Reshaping a nanobody against BcsD

BcsD is a bacterial protein involved in cellulose biosynthesis. The site considered here combines helix and strand surfaces with several loops and the end of the chain, mixing hydrophobic side chains, acidic residues and exposed backbone.

Target sequence: MKTPTPWMNDKDVQSADLTYYRRTQRQRSPQWRGFLSALLGELHSGADPEEVRNFMRQVGRRMAQATPLTKVETLEELEAAMNRVWAEMDWGWVRLNAVADGVRILHGAYPDVASGADDKIWQSAWASVLEGVYTVWLQAQGSPIDKTLRVSDSAEPLELFHGV

Starting nanobody, 120 residues: EVQLVESGGGLVQAGGSLRLSCAASGFTVSSYTMYWYRQAPGKEREWVAAILRSGSTRYADSVKGRFTISRDNSKNTVYLQMNSLKPEDTAVYYCNVAIVNQKIVFRSYWGQGTQVTVSS

Predicted structure:
């Protein structure tokens, strides 16, 4: 079990996780699950892991460019805007926390297109997509930083940092 | 009210050195992470170096070992010492501070830039 962030109490974390977990479990589509598994499997077999991560970051950048956020004034408003997009896409939830040298990002209940054997490969791919999304969204809000990276092995939630 | 003024750019031969200065007003440089960026003609602006509130420094791979960022809190000024300069370092260099907290989504302040030209 992962330790909750200092700015969230256990009840808030449990409520958010349970809500997105239920939606994620019901949103896996039989039409796409096998295809996406085969596609990501082929990508990993044909390229080295860093090339795959870079490709997935570019996918994330395109997703964010297609879903721009309104300019907002506070980090709380930004978190709410991001969560509206994630809820509409059924891609989970996000929490943002400003720290001394950047923004810590927690993302839970992201899509799961495979079960079992290749969890770490899929987690890495989806984390890279989110790295790309958050870089574009935060730059659009005025950040000069061009890097957002996963910073722990936590899978639920993913932990990322926007900063140098 | 926040202002950043870069200086110290110029023309230098490859292998030479330059020291850039960023004089800040309207805030205290030791209270925020301070950044140096550069932009060559036709290219996107790229990060070069940062000095964190703690004094810890970070560098882009392309300049690591050659460039040193520092600050002088009594002068409210940040420096970039650039050694072993290469023609590829030719760019306009910008000083930056980016402020974020729970009340404020990013406020980013940029200087006007200072031109560095490295001839072969």
């Amino acid at each position: 079990m992962k330790t909750p962030t200092p700015w969230m109490n256990d009840k808030d974390v449990q409520s958010a996780d349970l809500t997105y977990y239920r939606r994620t479990q019901r949103q896996r589509s039989p039409q796409w699950r096998g295809f996406l598994s085969a596609l990501l499997g082929e990508l990993h077999s044909g390229a080295d892991p860093e090339e795959v991560r870079n490709f997935m970051r570019q996918v994330g950048r395109r997703m964010a460019q297609a879903t721009p956020l309104t300019k907002v004034e506070t980090l709380e408003e930004l978190e709410a805007a991001m969560n509206r997009v994630w809820a509409e896409m059924d891609w989970g939830w996000v929490r943002l926390n400003a720290v001394a040298d950047g923004v810590r990002i927690l993302h839970g209940a992201y899509p799961d297109v495979a079960s079992g054997a290749d969890d770490k490969i899929w987690q890495s791919a989806w984390a890279s997509v989110l790295e790309g999304v958050y870089t574009v969204w935060l730059q659009a809000q005025g950040s000069p930083i061009d890097k957002t990276l996963r910073v722990s092995d936590s899978a639920e939630p993913l932990e990322l940092f926007h900063g140098v | 009210e926040v202002q950043l003024v870069e200086s110290g750019g110029g023309l230098v031969q490859a292998g030479g050195s330059l020291r850039l200065s960023c004089a800040a007003s309207g805030f205290t440089v030791s209270s925020y992470t301070m950044y140096w960026y550069r932009q060559a003609p036709g290219k996107e602006r790229e990060w070069v170096a940062a000095i964190l509130r703690s004094g810890s420094t970070r560098y882009a791979d392309s300049v690591k070992g050659r460039f040193t960022i520092s600050r002088d809190n009594s002068k409210n000024t940040v420096y970039l010492q650039m050694n072993s300069l290469k023609p590829e370092d030719t760019a306009v260099y910008y000083c930056n501070v980016a402020i974020v907290n729970q009340k404020i989504v990013f406020r980013s302040y940029w200087g006007q830039g200072t031109q560095v030209t490295v001839s072969s």

All structures and binding effects here are computed, and none is measured. Residues are numbered sequentially along each chain, without an antibody numbering scheme. Each design is built from, and compared with, the baseline, the best design so far.

At the start, the binder's CDR3 loop sets F106 against target V103, L138, G142, S143 and H162, while V105 pairs its backbone with target E73. Binder Y37, N96, A98 and W110 surround target P144, Y35 and W47 rest on target V164, and T33 and L52 meet target D101.

With N to T at position 101 in place, the binder is predicted to outbind the starting design. Both side chains only graze target L75 and A98, but neighboring binder Q102 gains hydrogen bonds to the backbone of target L75 and L96. Threonine branches at its beta carbon and may hold CDR3 in a shape that suits those bonds. This becomes the baseline.

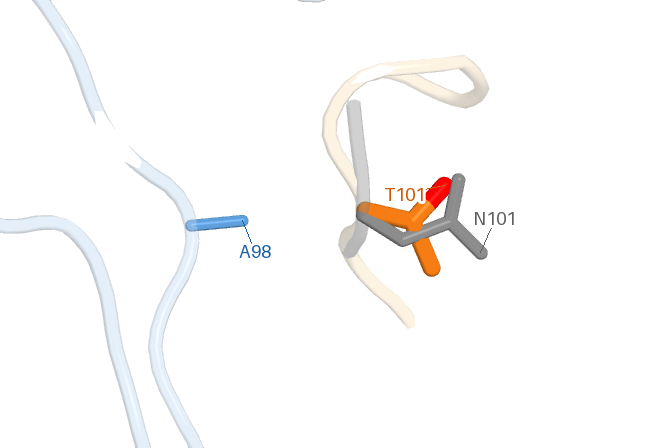
N to T at binder position 101 near target A98, with the old side chain gray, the new one orange and the target blue. Throughout, dashed lines are the polar contacts of just the one model drawn; a bond that most other predictions lack is treated as absent in the text.

The predicted effect of R to A at position 58, T to N at 101 and S to T at 108 is detrimental. In CDR2, A58 gives up the arginine's contact with target V164. In CDR3, T108 keeps a hydrogen bond to target G142 and adds packing on P144, but Q102 loses its new backbone bonds. That fits the reversal at 101, though the blame cannot be divided. The baseline stays.

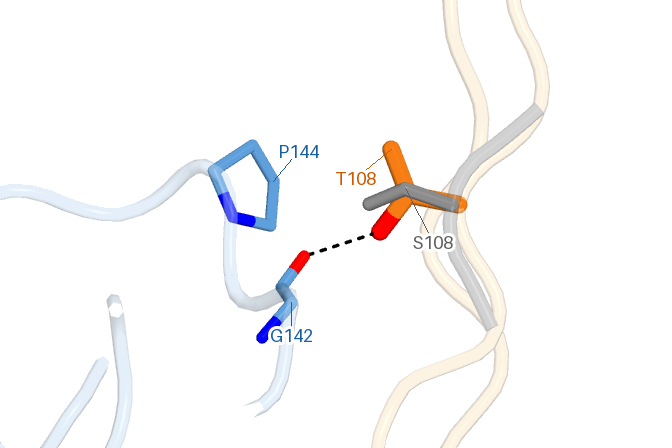
S to T at binder position 108, with target G142 and P144.

In the model, S to D at position 31 leaves the binder about as sticky as before. Neither residue makes steady target contact from this CDR1 position, so the added charge seems to have nothing to act on. It is not kept.

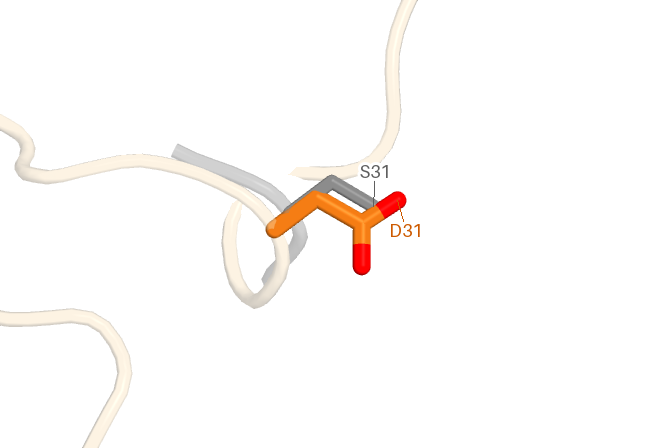
S to D at binder position 31, with no target residue close enough to draw.

With R to K at position 58, the binder is expected to roughly match the baseline. Lysine keeps the positive charge and the packing on target V164, and adds a hydrogen bond to that residue's backbone, while binder V105 loses touch with target V72. The changes may offset each other, and arginine stays.

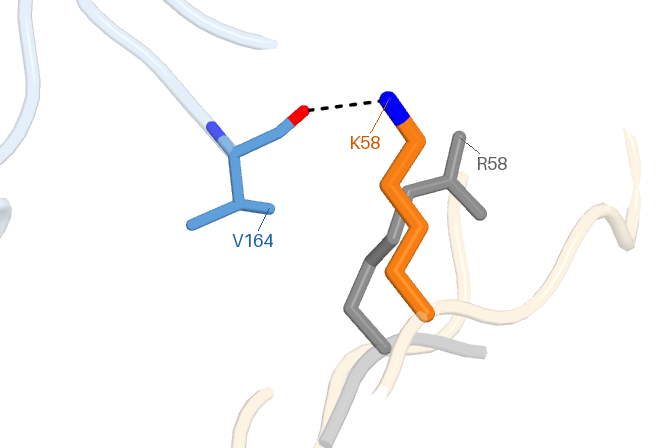
R to K at binder position 58, with target V164.

The computed effect of T to D at position 33, N to S at 96 and F to A at 106 is severely detrimental. The model can no longer place the binder reliably, so the old contacts are the only guide. Aspartate puts a negative charge where threonine bonded to acidic target D101, serine shortens a side chain resting on P144, and alanine removes the ring lying against V103, L138 and H162. Any of these could be responsible, and all are dropped.

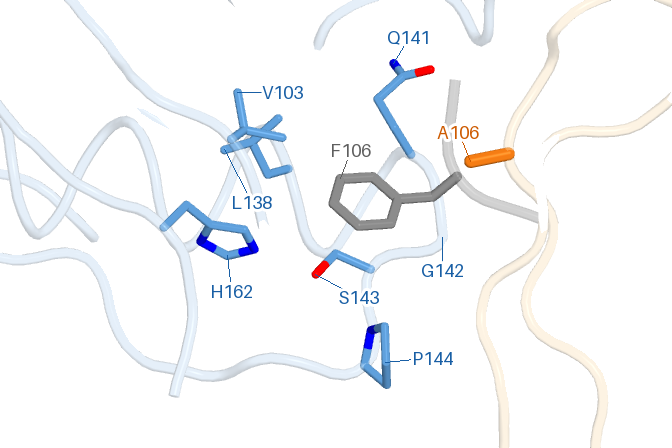
F to A at binder position 106, laid onto the earlier design's pose, with target V103, L138, Q141, G142, S143, P144 and H162.

Changing A to L at position 98 makes the binder stickier in the prediction. This CDR3 alanine reached only target P144, whereas leucine also reaches I145, and binder F106 gains contact with target Q141. Covering more hydrophobic surface apparently outweighs losing the T33 bond to target D101 and the N96 contact with P144. This is the new baseline.

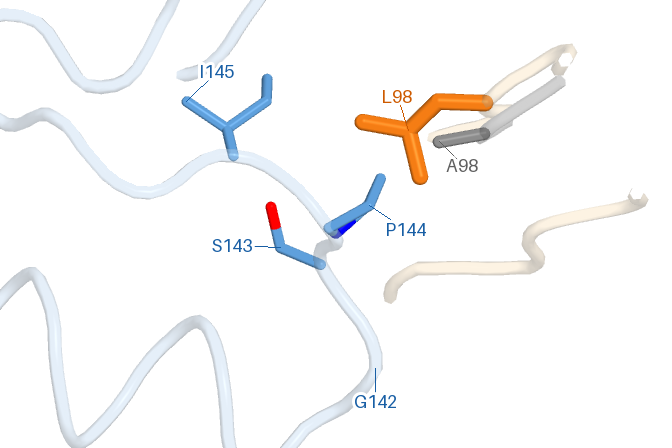
A to L at binder position 98, with target G142, S143, P144 and I145.

With L to I at position 52, K to R at 103 and S to W at 108, the binder is predicted to fall far below the baseline. No dependable pose emerges. Previously, L52 lay against target D101, K103 formed a salt bridge with E76, and S108 skimmed G142 and P144. Tryptophan may be too bulky there, but no substitution is isolated, and none is kept.

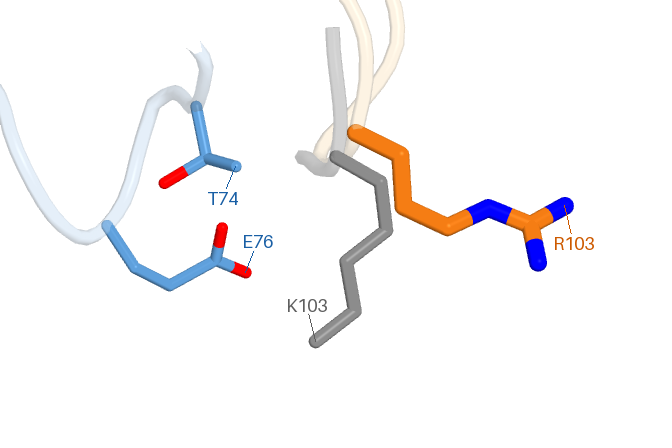
K to R at binder position 103, with target T74 and E76.

The modelled effect of L to Y at position 52 is strongly detrimental. Again the binding pose is uncertain. The leucine in CDR2 sits against target D101, and a longer, rigid ring may not fit that space. Leucine stays.

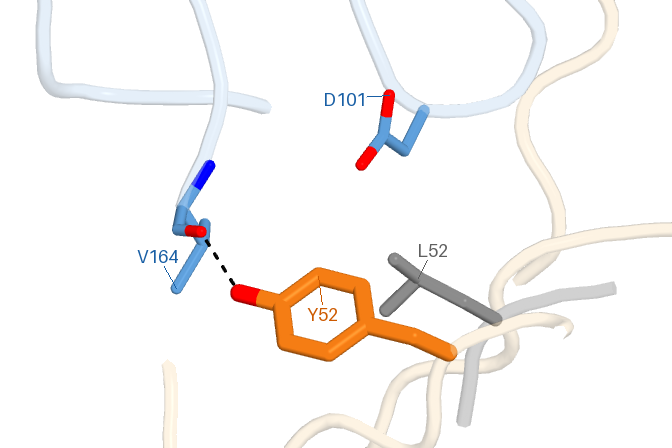
L to Y at binder position 52, with target D101 and V164.

Together, R to S at position 53, L to A at 98 and T to N at 101 lower the predicted affinity. In CDR2, S53 trades packing on target A100 for hydrogen bonds to D101, which binder T33 also engages. But position 98 no longer reaches target I145, although binder Y35 now does, and Q102 loses its backbone pairing with target L75. Undoing the earlier gains plausibly explains the drop, leaving the serine's own effect unknown. The baseline is unchanged.

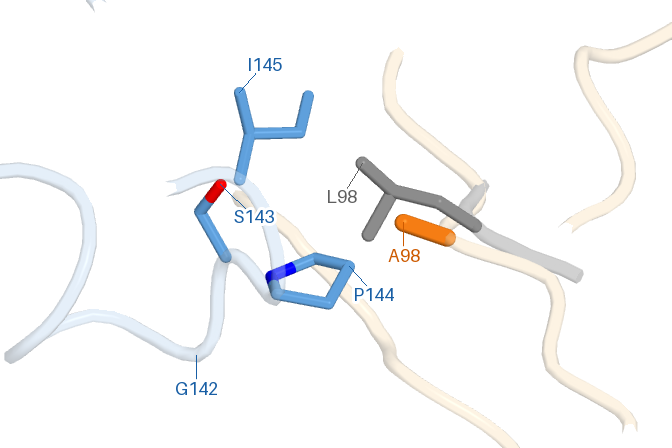
L to A at binder position 98, with target G142, S143, P144 and I145.

With K to N at position 103, the binder is expected to underperform the baseline. Lysine packs against target E76 and pairs with its charge, while the shorter, neutral asparagine only brushes E73 and T74. Binder T33 regains its bond to target D101, but that seems not to repay the lost salt bridge. Lysine is retained.

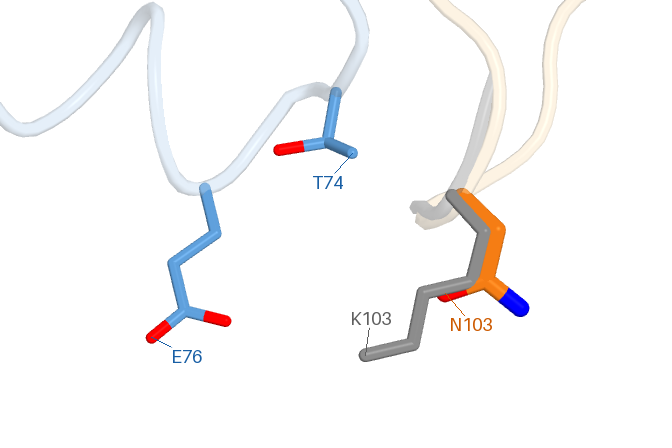
K to N at binder position 103, with target T74 and E76.

The predicted effect of Y to V at position 35 is unfavorable. The CDR1 tyrosine rests on target V164, and valine, though hydrophobic, appears too short to reach it. Binder Q102 also loses contacts with target N97 and A98, while T33 and R53 gain hydrogen bonds to D101. Tyrosine stays.

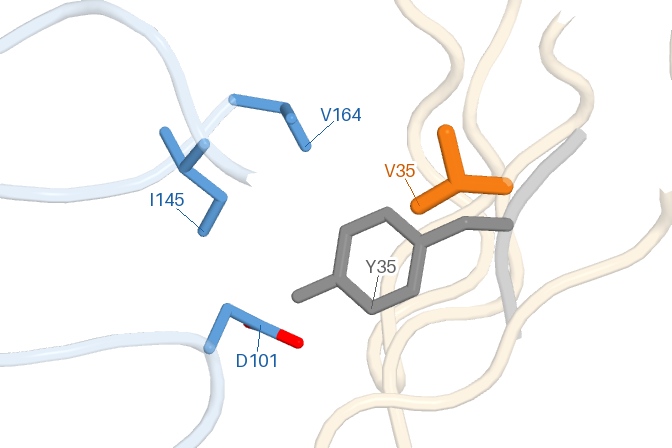
Y to V at binder position 35, with target D101, I145 and V164.

In the calculation, S to D at position 108 makes the binder far less sticky. The model finds no convincing pose. Serine lies at the edge of target G142 and P144, where a carboxylate might be partly shielded from water with no positive partner. The substitution is discarded.

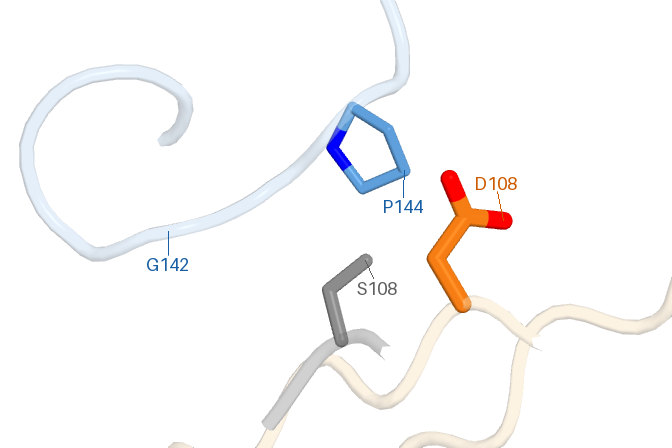
S to D at binder position 108, with target G142 and P144.

With V to F at position 29, R to T at 53 and R to K at 58, the binder is predicted to outbind the baseline. Position 29 in CDR1 has no steady target contact before or after, and T53 gives up the arginine's contact with target A100. Where R58 now only grazed target V164, K58 packs on it, bonds to its backbone and forms a salt bridge with D101. That bridge is an appealing explanation, but lysine alone was neutral on an earlier baseline, so the credit belongs to the set. All three carry forward.

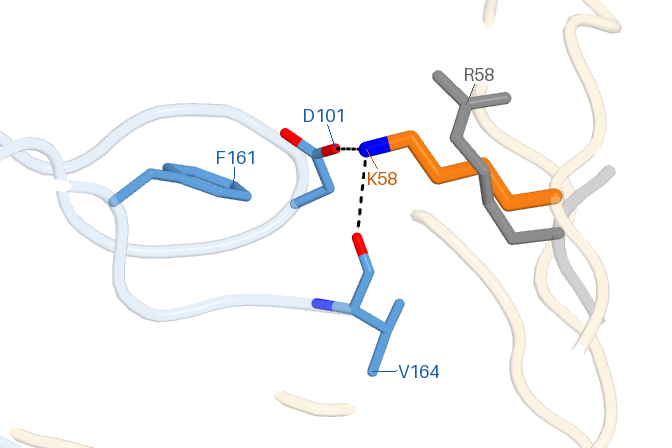
R to K at binder position 58, with target D101, F161 and V164.

The computed effect of I to L at position 104 is a large loss in binding. This CDR3 isoleucine lightly touches target E73, T74 and L75, and leucine brushes only E73, while binder T33 gains a bond to target D101. Such small contact changes do not explain the drop. Isoleucine stays.

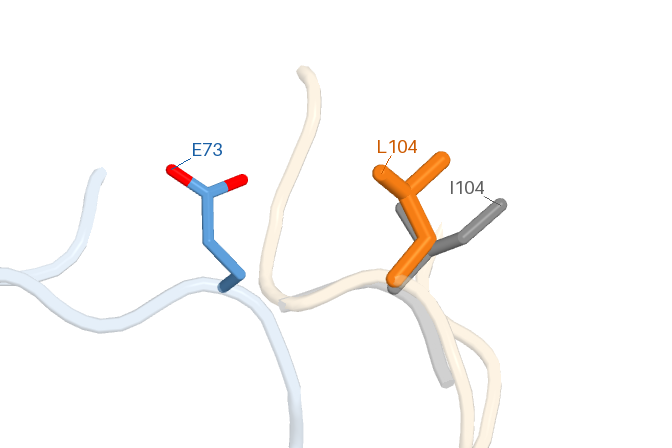
I to L at binder position 104, with target E73.

Changing I to V at position 104 leaves predicted binding about the same. Valine sits lightly against target E73 and T74. It shares isoleucine's beta branching, which leucine lacks, so this position may matter mainly for shaping the loop. The baseline stands.

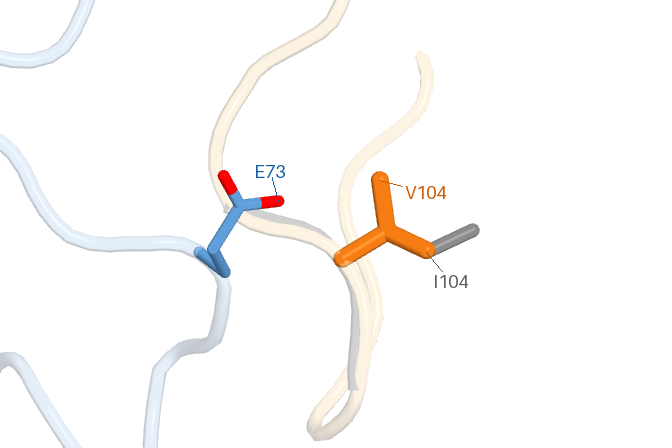
I to V at binder position 104, with target E73.

The best design overall carries V to F at position 29, R to T at 53, R to K at 58, A to L at 98 and N to T at 101. Its modelled interface is confident, and it is predicted to bind far better than the start.

Final sequence: EVQLVESGGGLVQAGGSLRLSCAASGFTFSSYTMYWYRQAPGKEREWVAAILTSGSTKYADSVKGRFTISRDNSKNTVYLQMNSLKPEDTAVYYCNVLIVTQKIVFRSYWGQGTQVTVSS

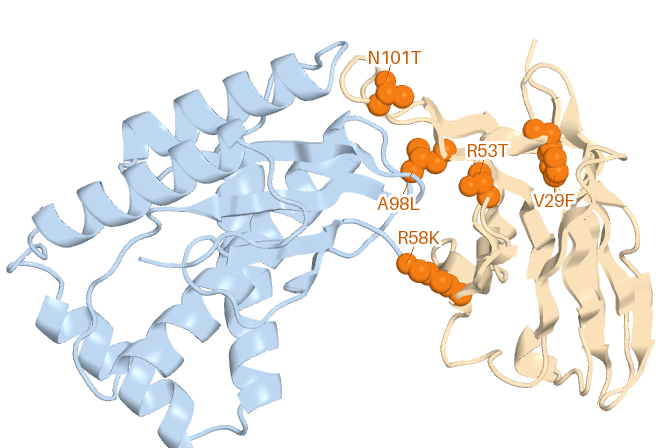
The final complex, with the target pale blue, the binder pale orange and side chains that differ from the start as orange spheres.

Against BcsD, the predictions favor an interface carried largely by CDR3. Binder position 98 suits a leucine that covers target P144 and I145, with Y37 and W110 also on P144, and 103 suits a lysine that reaches target E76. Beta-branched residues are favored at 101 and 104, probably supporting the backbone pairing of binder Q102 and V105 with target L75, E76 and E73. Binder F106 fills the patch around target V103, L138 and H162, though it was never changed alone. Outside CDR3, the preferred arrangement puts binder Y35 and W47 on target V164, L52 against D101, and K58, alongside F29 and T53, between those two target residues.

The predictions argue against valine at binder position 35, tyrosine at 52, asparagine at 101 or 103, leucine at 104 and aspartate at 108. Extra hydrogen bonds to target D101 are a poor guide, since they appear in several designs predicted to bind less well.